The target site on this bacterial HNH endonuclease poses a chemical problem in two parts. A helix rich in alanine, valine and glycine offers a largely nonpolar surface with few side chains able to form hydrogen bonds, while lysines and arginines lie at one end of it and on a neighbouring helix. All structures and changes in binding described here are computed, and none has been checked by experiment.

Target sequence: MPYEVTLLRTIYERTDGYCHICHCKLSFKNYASLGNRGSWEVEHSRPRACGGTDHRNNLFPACIRCNRDKSDFTTRTARKWNGTSRAPYSKAVKGKMRDDNAAAGGILGGLFGLAGGPVGVAFGAAVGAAIGRSIKPPKV

Starting binder sequence: QSPYELFMEEFIVTKEEFEEELDALIEETEDEDDDEESEERNRRRVMQIILKFALKTFRLHRKYFQ

Here is the predicted structure of the unmutated complex.
Amino acid sequence: MPYEVTLLRTIYERTDGYCHICHCKLSFKNYASLGNRGSWEVEHSRPRACGGTDHRNNLFPACIRCNRDKSDFTTRTARKWNGTSRAPYSKAVKGKMRDDNAAAGGILGGLFGLAGGPVGVAFGAAVGAAIGRSIKPPKV
Amino acid sequence: QSPYELFMEEFIVTKEEFEEELDALIEETEDEDDDEESEERNRRRVMQIILKFALKTFRLHRKYFQ
Repeated sequence: MPYEVTLLRTIYERTDGYCHICHCKLSFKNYASLGNRGSWEVEHSRPRACGGTDHRNNLFPACIRCNRDKSDFTTRTARKWNGTSRAPYSKAVKGKMRDDNAAAGGILGGLFGLAGGPVGVAFGAAVGAAIGRSIKPPKV
Repeated sequence: QSPYELFMEEFIVTKEEFEEELDALIEETEDEDDDEESEERNRRRVMQIILKFALKTFRLHRKYFQ
């Protein structure tokens, strides 16, 4: 049976729409659509032949080429062939990184604002949080 | 209501507008390449947004505290 659309969306978004192996950009609408740009399939990181499950924690998006080249090899091996070492971060994880930097920036900004009393703290914290949030999450 | 409380009521709105402007910039630039020119341009745009917020905050402070 094909995967439900909501599960496909969850899998696709796990890597922010990139192949978890080679990091090429995927097109959600081209799921299982051979020959189209950004075509992709659901890939079992631990192969079923090696005890891999259908739980979503084992399911990643992969371009057609990487999915077929990986076969029953490990994810580590497949990534090594492509010069990568980990899946791209999801949009949610990148958002958390920005939120963490905003929290740190807000604390520092508030401390710098102490000389301006409560108004200075409020302004400094807002500016510091904005600076922190503007730090771009690392690309893998 | 104290001058501080009146200031904070308007400041919260000003801060929300500032945050929306920054969020729009982040969304617009999320997929850009990490070259030096793009990073410098985006830092300047962030600083312009911060300066606008600082000027609005200064005007609010003058309004309520002279």

The binder is a 66-residue minibinder with two helices joined by an acidic loop. In the starting model, both helices lie against the target helix that runs from Pro118 to Ser134. Each design makes one replacement in the running best, which is initially the starting binder.

L22G ranks far worse than the starting binder. Leu22, in the binder's first helix, rests against target Ala130, whereas the glycine variant cannot be placed reliably on the target. Glycine removes the nonpolar side chain and makes the backbone more flexible, so both packing and helix stability probably suffer.

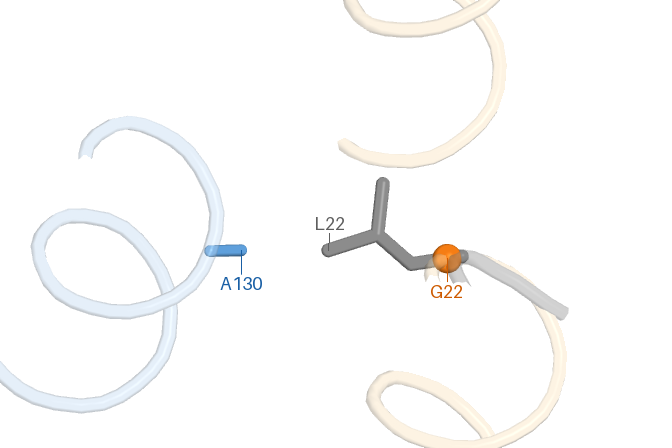
L22G overlaid on the earlier pose near target Ala130, with the old side chain in gray, the new residue in orange and the target in blue. These views use one predicted model apiece and draw its polar contacts as dashes; only those that persist from model to model count as bonds in the text.

L25N is expected to reduce affinity sharply. Leu25, also in the first helix, has no persistent contact with the target, yet the asparagine variant yields no dependable model of the complex. Target contacts do not explain this. The leucine may support the binder's own fold, a role poorly suited to a polar residue with low helix propensity.

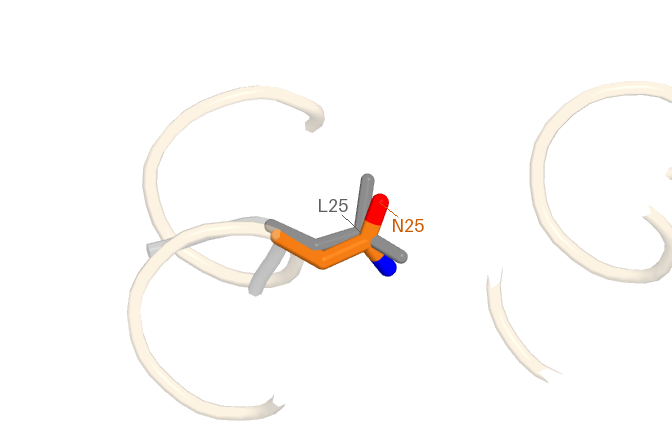
L25N overlaid on the earlier pose, with no target residue near enough to be drawn.

R59K leaves the ranking essentially unchanged. Neither arginine nor lysine at this position in the binder's second helix engages the target consistently, and the positive charge is preserved. Binder Phe65 loses its contact with target Val119 at no evident cost. The replacement is not carried forward.

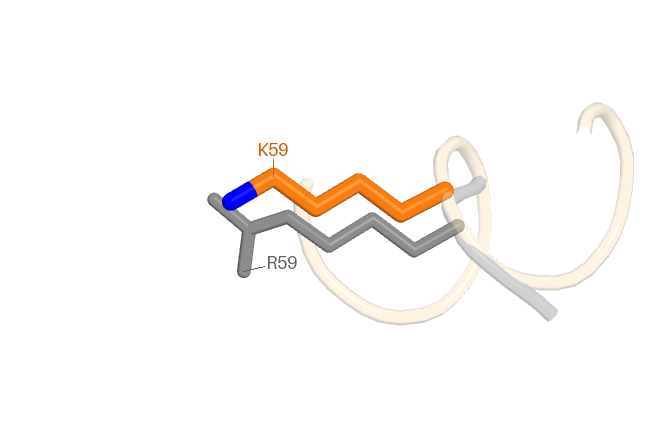
R59K, with no target residue within drawing range.

By the score, F7I is greatly inferior to the running best. Phe7, early in the binder's first helix, lies against target Val119, and with isoleucine the binding arrangement becomes uncertain. Isoleucine is hydrophobic too, but it is smaller and branches at the β-carbon, so it may fit this helical position less well.

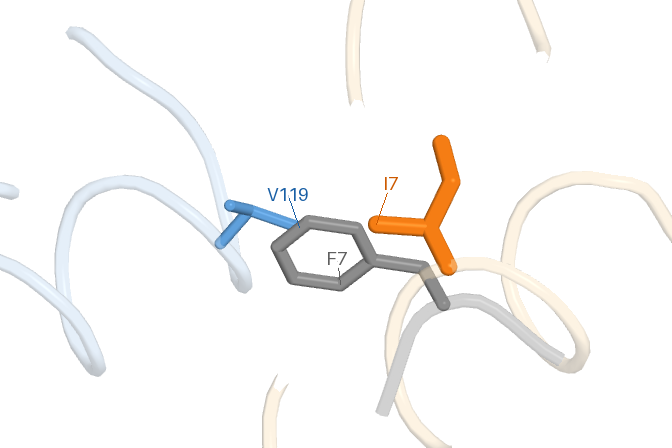
F7I beside target Val119.

K15A ranks worse. Lys15 in the binder's first helix touches target Ala126, presumably through the hydrocarbon part of its side chain, and the alanine variant has no well-defined placement. Since alanine favors helices, the loss more likely reflects a side chain too short to cover the small target residue.

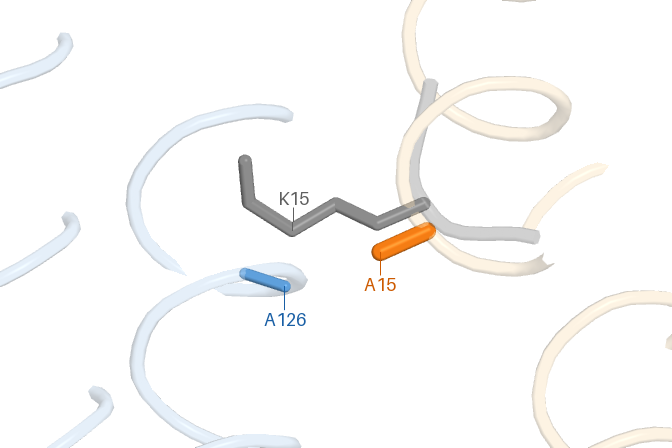
K15A beside target Ala126.

F7L is expected to reduce affinity. Leucine keeps the contact that binder Phe7 makes with target Val119, but its neighbours rearrange: binder Tyr4 leaves target Pro118 and Val119, and binder Met8 moves onto them from target Ala122. The penalty is milder than with isoleucine, and the two results suggest that the size and flat shape of the ring matter beyond hydrophobicity alone.

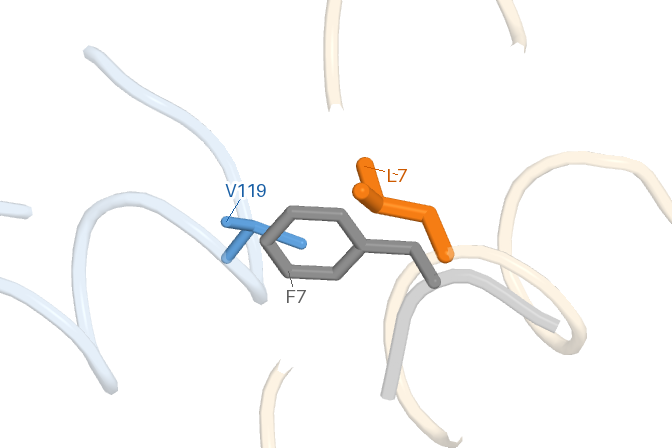
F7L beside target Val119.

E19F is superior by the score and becomes the running best. Glu19 in the binder's first helix makes no lasting target contact, while phenylalanine spreads across target Ala126, Ala129 and Ala130. Their methyl groups offer nothing to a carboxylate but form a shallow nonpolar surface that a ring can cover. Burial of that surface is the likely source of the gain.

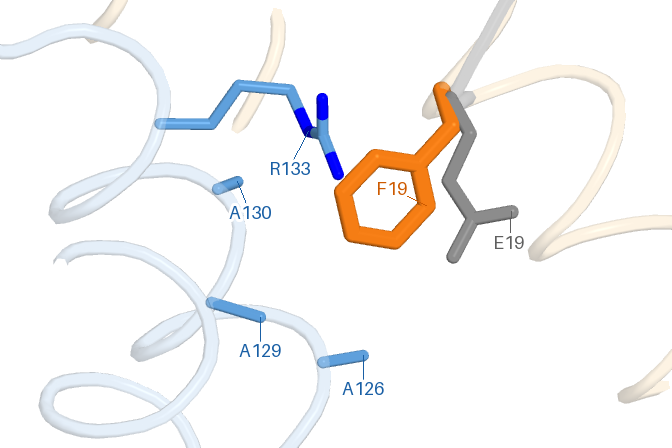
E19F with target Ala126, Ala129, Ala130 and Arg133.

E30M ranks far below the new running best. Glu30, at the end of the binder's first helix, forms a salt bridge with target Arg98, and the methionine variant does not settle into a credible complex. Methionine has comparable reach but no charge, which points to the ion pair as the important feature.

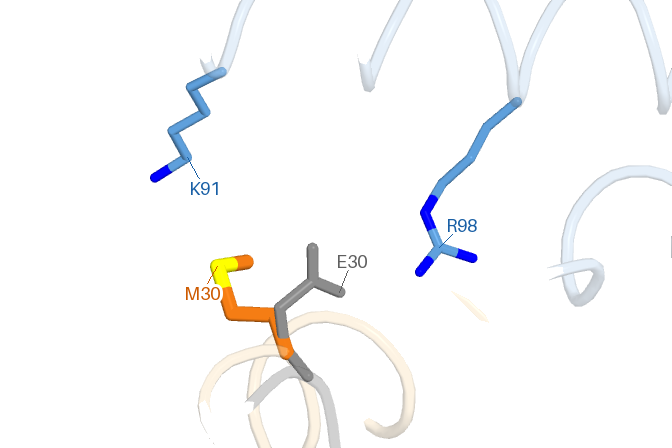
E30M with target Lys91 and Arg98.

A large reduction in affinity is expected for V46N. Val46 in the binder's second helix sits against target Ser134, which asparagine only grazes. Binder Ile50 also loses target Val127, and binder Asp31 approaches the similarly charged target Asp16. Although an amide could in principle hydrogen-bond to serine, compact nonpolar packing seems to serve this position better.

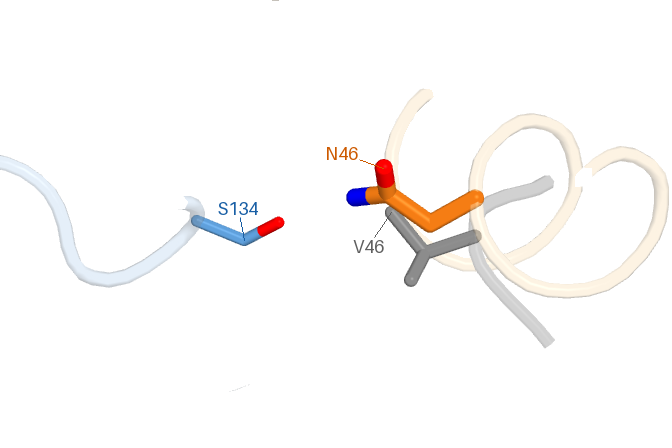
V46N beside target Ser134.

E30L is markedly inferior by the score. The salt bridge from binder Glu30 to target Arg98 is no longer possible, and the predicted placement is unreliable. Leucine and methionine differ in shape but both suit helices, so their shared result supports a need for the negative charge.

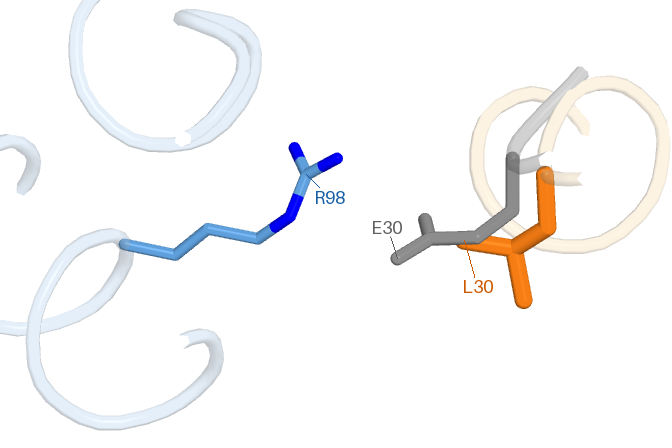
E30L beside target Arg98.

F19Y ranks worse than the running best. Binder Tyr19 retains the packing of Phe19 against target Ala126 and Ala130 and adds a hydrogen bond to the backbone of Ala126, but it loses target Ala129. The new bond apparently does not repay the lost packing and the cost of drawing a hydroxyl out of water.

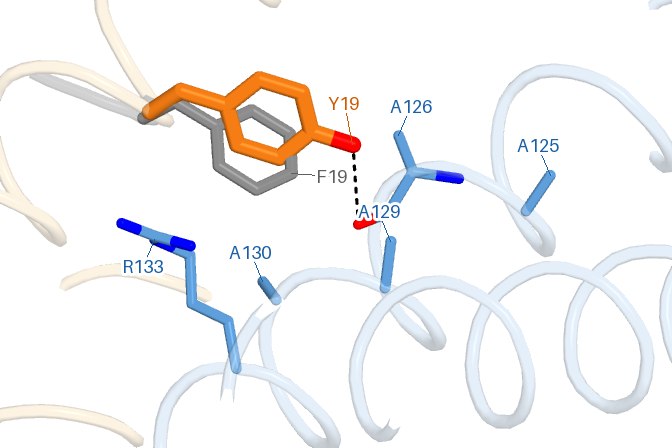
F19Y with target Ala125, Ala126, Ala129, Ala130 and Arg133.

F18L is expected to enhance affinity and joins E19F in the running best. Leucine, like the phenylalanine it replaces in the binder's first helix, contacts target Ala130. Binder Ile50 now reaches Ala130 too, and binder Phe19 trades target Ala126 for Arg133. The smaller side chain may let its neighbours settle more favorably. Binder Asp31 again approaches target Asp16, so that proximity does not by itself prevent a gain.

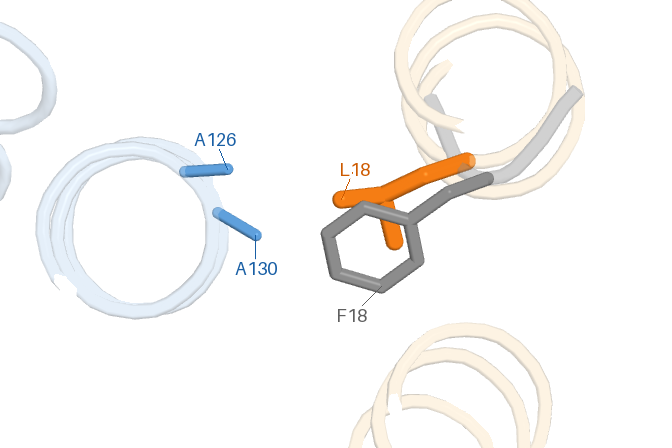
F18L with target Ala126 and Ala130.

E27N is inferior by the score. In the running best, Glu27 of the binder's first helix forms a salt bridge with target Lys91, whereas the shorter, neutral asparagine holds no regular target contact. Binder Glu30 picks up Lys91, but this evidently does not compensate. The lower helix propensity of asparagine may also contribute.

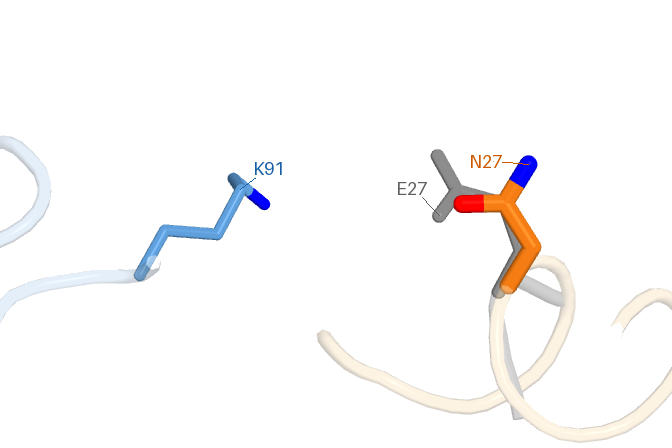
E27N beside target Lys91.

F53Y ranks much worse. Phe53 in the binder's second helix nests among target Phe123, Ala126 and Val127, and tyrosine maintains none of these contacts. The only chemical difference is a hydroxyl, which probably finds neither room nor a polar partner in this hydrophobic setting.

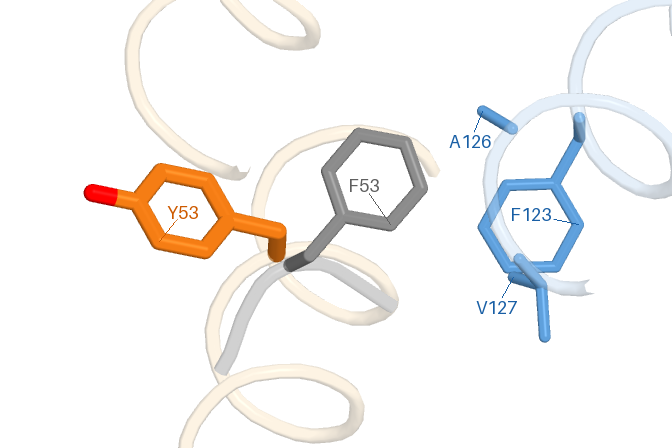
F53Y with target Phe123, Ala126 and Val127.

I26E is expected to reduce affinity greatly. Ile26 in the binder's first helix lies against target Arg98 and Arg133, and glutamate leaves the complex poorly defined. Despite the nearby positive charges, the position appears to call for nonpolar packing, perhaps against the arginines' methylene groups. Another carboxylate may also repel binder Asp23 and Glu30.

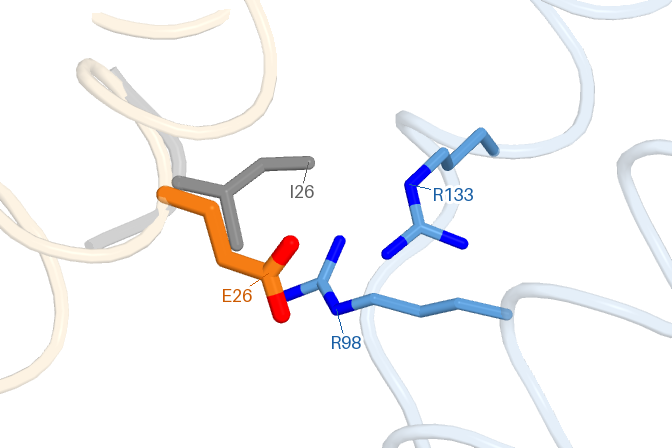
I26E with target Arg98 and Arg133.

F11I falls far behind the running best in the ranking. Phe11 in the binder's first helix covers target Ala122 and Phe123, while isoleucine makes no sustained target contact, and binder Met8 loses Ala122 as well. The shorter, branched side chain probably cannot span the distance that the ring does.

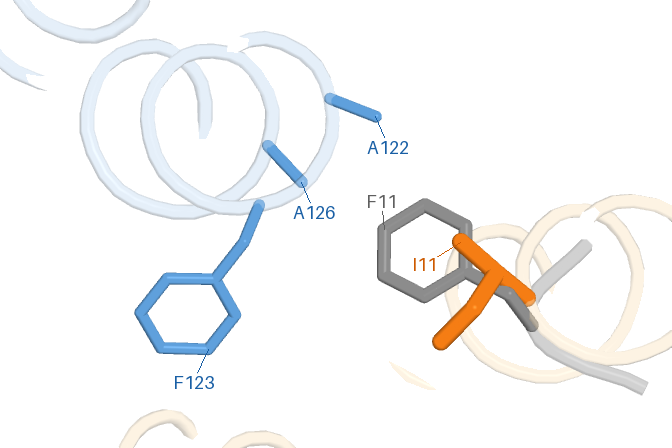
F11I with target Ala122, Phe123 and Ala126.

The best design overall carries E19F and F18L. It ranks far better than the starting binder, and its interface is predicted with confidence.

Final binder sequence: QSPYELFMEEFIVTKEELFEELDALIEETEDEDDDEESEERNRRRVMQIILKFALKTFRLHRKYFQ

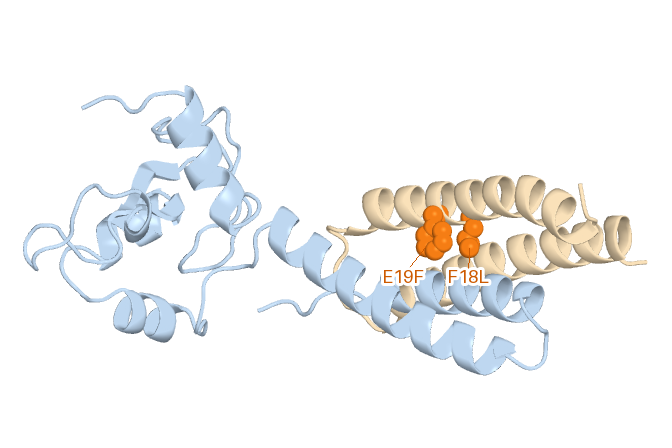
The final complex, with the target in pale blue, the binder in pale orange and the side chains that differ from the start as orange spheres.

For this target, the predictions favor a continuous hydrophobic face along the alanine-rich helix. Phenylalanine is preferred at binder position 7 against target Val119, at 11 against Ala122 and Phe123, at 53 against Phe123, Ala126 and Val127, and at 19 against Ala129, Ala130 and Arg133. Larger is not always better, since leucine outranks phenylalanine at binder position 18, a preference seen with Phe19 already present. Binder Leu22, Ile26 and Val46 supply aliphatic packing, Lys15 supplies reach to target Ala126, and Leu25 appears to matter without touching the target.

At the basic end of the site, the predictions favor glutamate at binder position 27 for target Lys91 and at 30 for Lys94 and Arg98. Binder Asp23 and Asp34 pair with target Arg133 and Lys136 in the model, although neither is tested by replacement. The changes to avoid, on these predictions, are shrinking the rings at binder positions 7 and 11, adding a hydroxyl at 19 or 53, truncating 15 or 22, placing polar or charged groups at 25, 26 or 46, and removing the negative charge at 27 or 30.